User: What chemical problem does this site on Schizosaccharomyces vacuolar protein-sorting-associated protein 25 pose for a nanobody?

The target: MRVPSIYNFPPFFTRQLNDNTWHSQKAAWQMWILLWCRENRQTSITINPELLESSLLHNSTIHRTLPLSVFREIVEDMVKQNLAEWTEKRNPKDVFWVYWRSISEWGNMILKWLSDMGREGSICTFYELQEQYKEVDCLDEVLLHKVLELLMKKGNIELMKGSSGKYSGFKVLKA

The starting nanobody: DVQLVESGGGLVQPGGSLRLSCAASESISIFTIMAWYRQGPGEQRELVAVIFSTGLTVYADSVKGRFTISRDNAKNMVYLLMSNLRPEDTAVYYCNRGLGEPWGQGTQVTVSS

Predicted complex (target, then binder):
Amino acid sequence: MRVPSIYNFPPFFTRQLNDNTWHSQKAAWQMWILLWCRENRQTSITINPELLESSLLHNSTIHRTLPLSVFREIVEDMVKQNLAEWTEKRNPKDVFWVYWRSISEWGNMILKWLSDMGREGSICTFYELQEQYKEVDCLDEVLLHKVLELLMKKGNIELMKGSSGKYSGFKVLKA
Amino acid sequence: DVQLVESGGGLVQPGGSLRLSCAASESISIFTIMAWYRQGPGEQRELVAVIFSTGLTVYADSVKGRFTISRDNAKNMVYLLMSNLRPEDTAVYYCNRGLGEPWGQGTQVTVSS
């Protein structure tokens, strides 16, 4: 993956003390986090010690690693901006979704696919959707539900429960 | 898929200015980032500027202070205002919604003395 030039600049990995410089540094890290997740087709990140060894936080060419405490500060700012969302409601919060595509964008993609496939008026399971539309197979179960819930609130689909009592499919009302 | 059409390129003298435009076929308000890339002759495509849905911007060091990215969600347009152009800015410029495929045809910018 081609990295932005700032990723090879060693001070990028040290939290800058000047507020204007820090603001710019945060924006660049947020861009990198979105880029990295998009490239890896990864919609969530778990904050743990193993992350320090990943190409997200560790640049092996210049031997620099972003500390997890600084990473958390950057992520909290992403959450305030709706660029990311914690999966947990209460502390500790260690897992977050990364919106390199927003929930609305994912929803629009699904609606367009349903329209293109002539699925208006039919029933589609979550499994069938992700099997036939590989573009959305990177969405975990909870995130997929959130996307489909948005479509239900907009009147495009009606969520349906399977035999287990959990939502597992939907009826296409208006694609 | 969202179609992005780049325009506004041309031939300019060093020190000159151009404004590139990127017209989207669908609403850009839901895209987390919009970006400009460029590719010079025989080179790999490189990131030039990014604008977040929040309005925050990030620039490559080579263009910082000379280029300005902006977006107009109401018109579904993204712009790159390029000033104080240099011969090394010569490239095909590409607009992109999410940092990768698909790529449009781009718009050629040539800075020549």

Advisor: It mixes oily and charged surfaces. The target's helical M31, L34 and L35 offer a hydrophobic patch, while its R38, R101 and E105 bring opposing charges, so a binder must cover the first and accommodate the second. Every structure and binding effect here is computed, not measured. Numbering is sequential along each chain, not antibody-style. Each trial makes swaps in the template, the best binder so far.

User: Briefly: I30V with T32D, in CDR1, and binding?

Advisor: The pair is predicted to impair it greatly. In the template, I30 rests against the target's S104 and E105, and its backbone hydrogen-bonds to S102. The binder's T32 touches the target's L34 and Y99 and bonds to Y99's backbone. The variant has no reliable pose. A charge beside L34 may be costly, but the two swaps can't be separated.

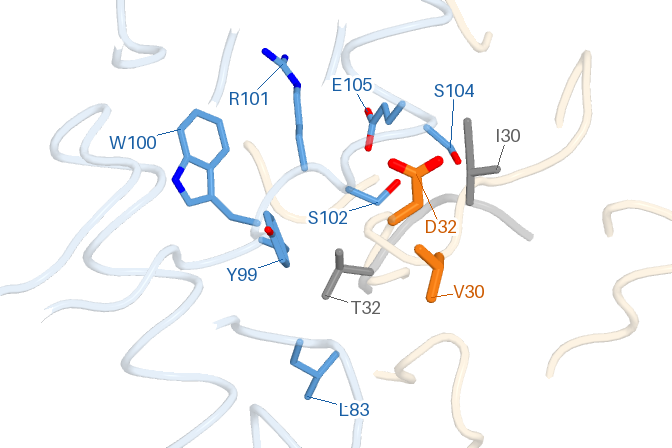
I30V and T32D laid onto the earlier pose near the target's Y99, S102 and E105, with old side chains gray, new ones orange and target residues blue. Only one of the repeated predictions is pictured each time, with dashes for its possible hydrogen bonds; a bond that most other predictions lack is treated as absent in the text.

User: Does L99F, in CDR3, push affinity up or down?

Advisor: Down, by prediction. Leucine touches the target's L35. Phenylalanine adds the target's L34 and R38, with a backbone hydrogen bond to R38, and the binder's D1 meets the target's K112. The extra contacts don't explain the decline.

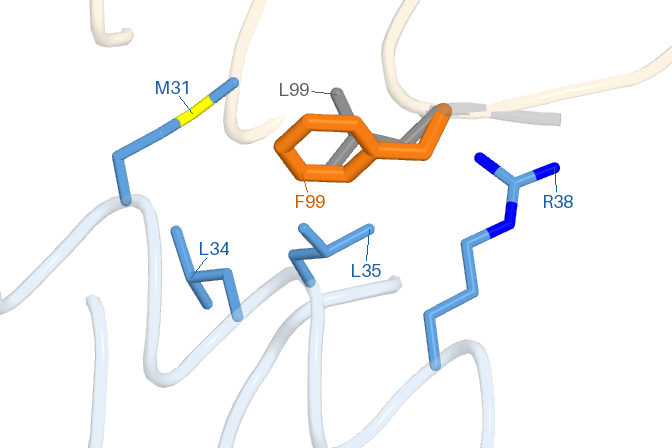
L99F beside the target's L34, L35 and R38.

User: Rate S53R in CDR2 together with L99D.

Advisor: Highly beneficial, the predictions say, and this becomes the template. Serine only grazes the target's L83, whereas arginine hydrogen-bonds to the backbone of its N82. Aspartate gives up the target's L35 for a salt bridge with R101, plus packing and a backbone hydrogen bond with R38. The binder's T32 also gains a backbone bond to the target's E105. An acid plausibly suits those two arginines, though neither swap can claim the gain alone.

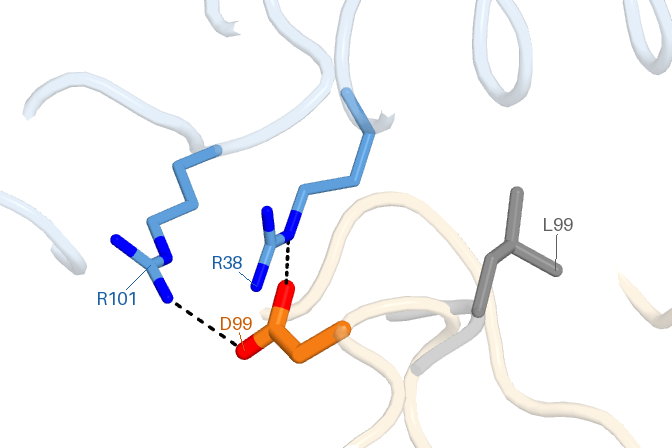
L99D near the target's R38 and R101, with the old binder laid onto the new pose.

User: Would T54G with D99F hurt how this binder sticks?

Advisor: Yes, it's predicted to hurt badly. Glycine loses threonine's hydrogen bond and most of its contact with the target's Q81. Phenylalanine lies against the target's L34, L35, R38 and W100 but cannot salt-bridge R101. Other contacts shift too, with the binder's L47 leaving the target's M31. Either swap could be responsible.

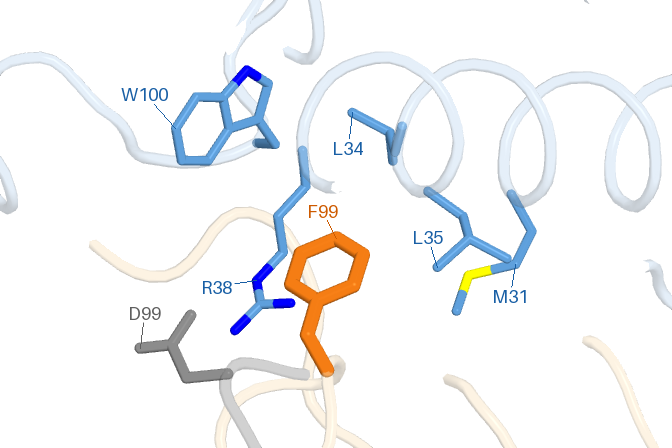
D99F near the target's L34, L35, R38 and W100, with the old binder laid onto the new pose.

User: Briefly: F31G, in CDR1?

Advisor: It severely impairs predicted binding. The binder's F31 leans on the target's E105, and with glycine no dependable pose emerges. Removing the ring probably both empties that spot and loosens the loop.

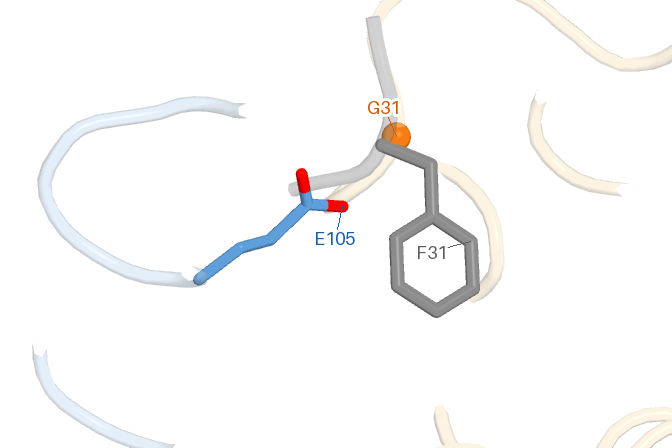
F31G beside the target's E105.

User: I'd welcome your opinion on whether R97Y, in CDR3, moves affinity up or down.

Advisor: Far down, as modelled. The binder's R97 forms a salt bridge with the target's E105, despite sitting near its positive R101. Neutral tyrosine cannot make that bridge, and the complex has no trustworthy pose. The attraction seems to outweigh the repulsion.

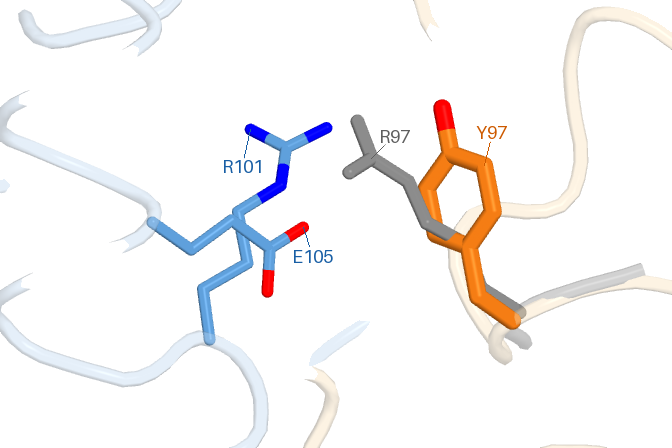
R97Y near the target's R101 and E105.

User: Rate D99F with G100E, both in CDR3.

Advisor: Harmful, most likely. F99 touches only the target's L35, giving up aspartate's contacts with R38 and R101. The binder's G100 has no steady partner, while glutamate there bridges both of those arginines, though it also approaches the target's E105. The new acid may partly replace the old one, but the template stands.

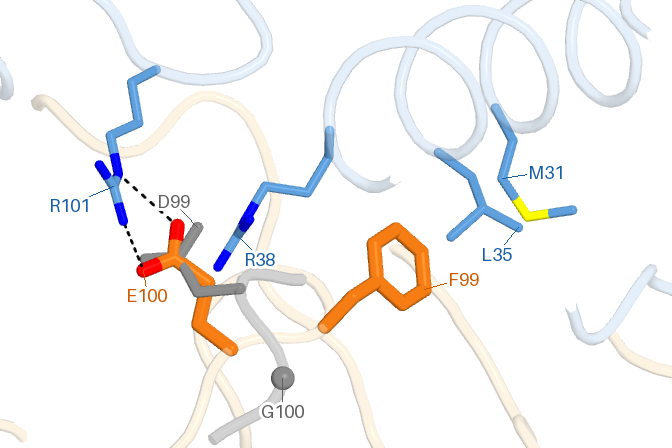
D99F and G100E near the target's L35, R38 and R101.

User: Would R97L hurt binding?

Advisor: Yes, the predicted loss is large. Leucine merely brushes the target's R38, and the bridge to E105 is gone. With both an aromatic and an aliphatic replacement faring poorly, the positive charge is probably what counts.

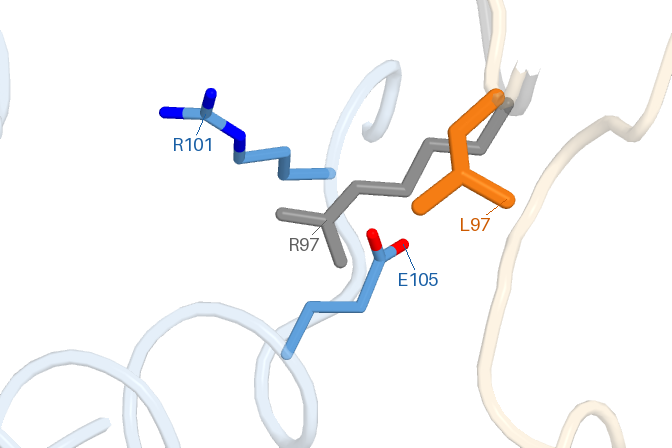
R97L near the target's R101 and E105.

User: Briefly: T32P with D99F?

Advisor: They impair computed binding heavily. No convincing pose remains, so the new contacts are unknown. Proline lacks threonine's hydroxyl and backbone NH, which puts the bonds to the target's Y99 and E105 at risk, while phenylalanine removes the charge facing its R101.

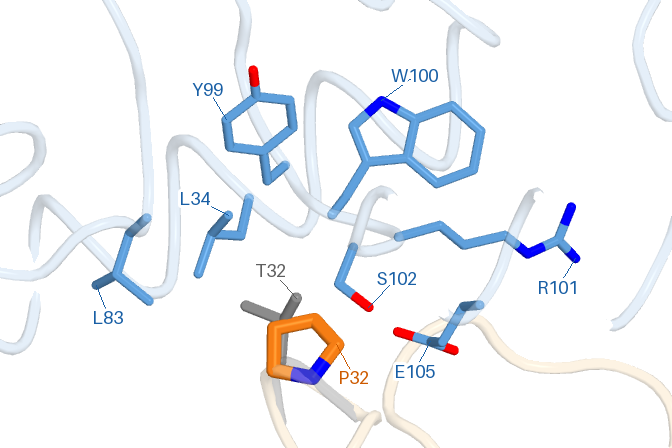
T32P laid onto the earlier pose near the target's L34, Y99 and E105.

User: Up or down for T54G with L56A, in CDR2?

Advisor: Sharply down, by prediction. The binder loses T54's hydrogen bond to the target's Q81 and L56's contact with its A27, and both smaller residues only skim Q81. The binder's F52 picks up A27, among other shifts, apparently without compensating. How the loss divides between the swaps is unclear.

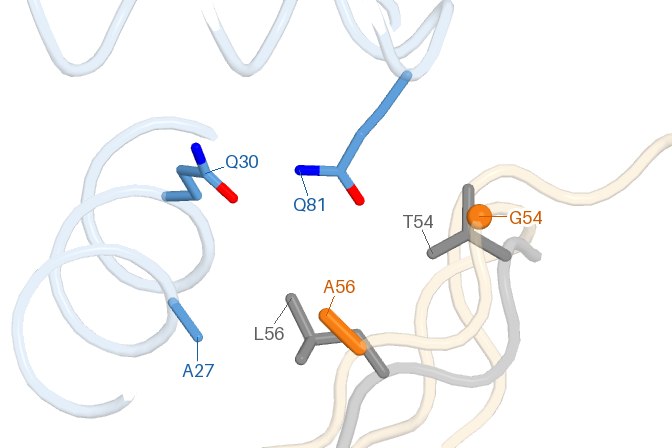
T54G and L56A near the target's A27, Q30 and Q81.

User: Rate D99F on its own.

Advisor: Very harmful, most likely. The ring settles against the target's L34, L35 and R38, but the R101 salt bridge and R38 hydrogen bond disappear, as does the bond from the binder's T32 to the target's E105. Charge pairing appears to be worth more here than hydrophobic coverage. This swap could also account for the large drops when it accompanies T54G or T32P.

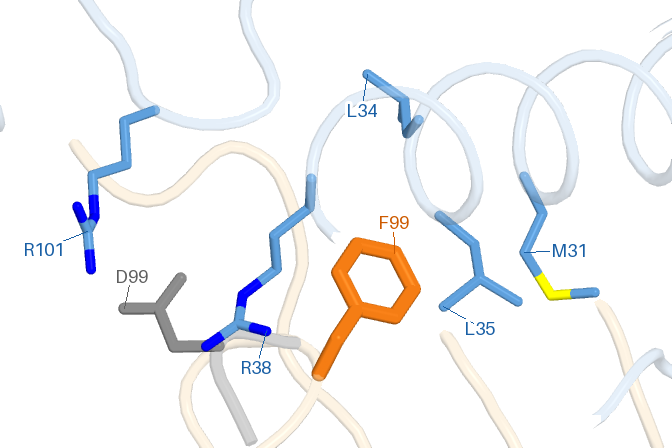
D99F near the target's L34, L35, R38 and R101.

User: Would T32P alone hurt?

Advisor: Yes, it's expected to hurt a great deal. Even with the binder's D99 in place, the pose is unresolved. Threonine can both nestle against the target's L34 and hydrogen-bond to its Y99 backbone. Proline cannot donate that bond and may also distort CDR1.

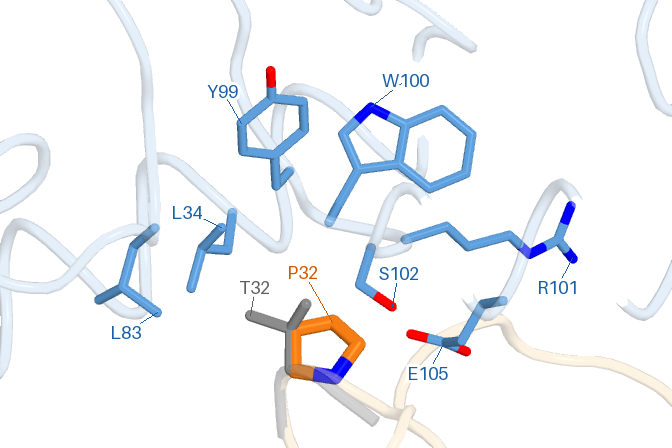
T32P laid onto the earlier pose near the target's L34, Y99 and E105.

User: Briefly: T32P with G100E?

Advisor: Predicted binding is greatly impaired. The binder's E100 bridges the target's R38 and R101, but P32 touches only the target's W100, losing threonine's contacts with L34, Y99 and E105. The added bridges apparently cannot make up for proline.

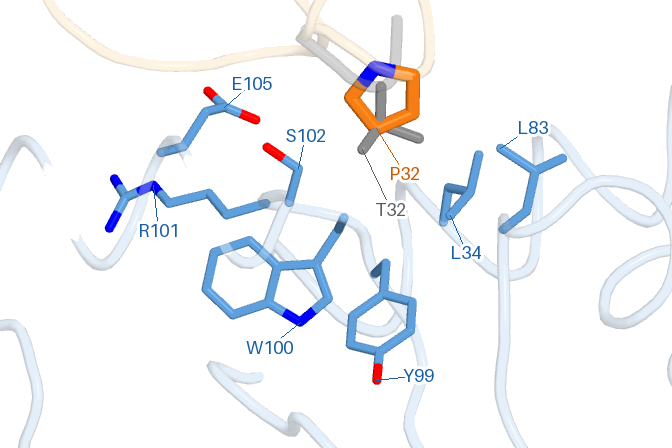
T32P near the target's L34, Y99, W100 and E105.

User: Does G100E by itself send affinity up or down?

Advisor: Up, in the predictions, making this the new template. Where glycine has no lasting contact, glutamate lies along the target's R38 and forms salt bridges with both R38 and R101. Its reach and negative charge seem well matched to that pair. The backbone bond from the binder's T32 to the target's E105 is lost, so it looks dispensable.

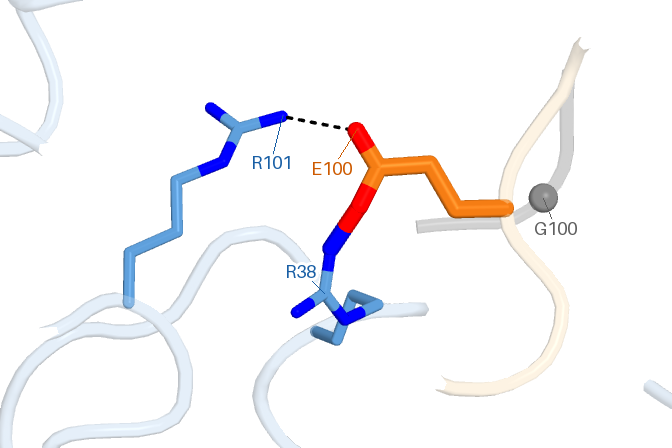
G100E beside the target's R38 and R101.

User: Rate F52W, in CDR2.

Advisor: Strongly harmful, most likely. The binder's F52 sits among the target's Q30, M31, L34 and L83, and tryptophan yields no credible pose. The larger ring may simply not fit.

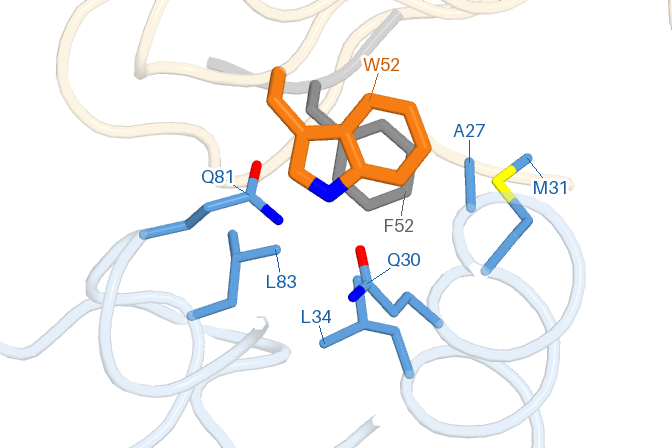
F52W among the target's Q30, M31, L34 and L83.

User: Which design comes out best overall?

Advisor: The one carrying S53R, L99D and G100E, which has a confidently modelled interface and is predicted to bind far better than the start.

Its sequence: DVQLVESGGGLVQPGGSLRLSCAASESISIFTIMAWYRQGPGEQRELVAVIFRTGLTVYADSVKGRFTISRDNAKNMVYLLMSNLRPEDTAVYYCNRGDEEPWGQGTQVTVSS

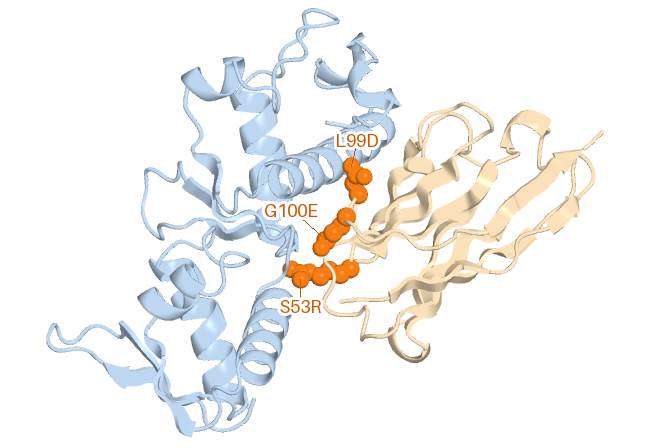
The final complex, with the target pale blue, the binder pale orange and side chains that differ from the start as orange spheres.

User: So what does this target want from a binder?

Advisor: The predictions favor a snug hydrophobic center bordered by matched charges. The binder's F52, with L47, V50 and V58, covers the area around the target's M31. In CDR1, they favor the ring of F31 against the target's E105, and a small hydrogen-bonding T32 against its Y99. The binder's R53 and T54 bond to the target's N82 and Q81, although neither is tested alone.

CDR3 does best with a positive residue at 97 for the target's E105 and acids at 99 and 100. In the final model, the binder's E100 pairs with the target's R38 and R101, while D99 instead bridges the target's R2, despite lying near its E39.

The predictions argue against glycine at binder position 31, proline at 32, tryptophan at 52, shrinking 54 and 56 together, a neutral residue at 97, and phenylalanine at 99, even where it touches more of the target.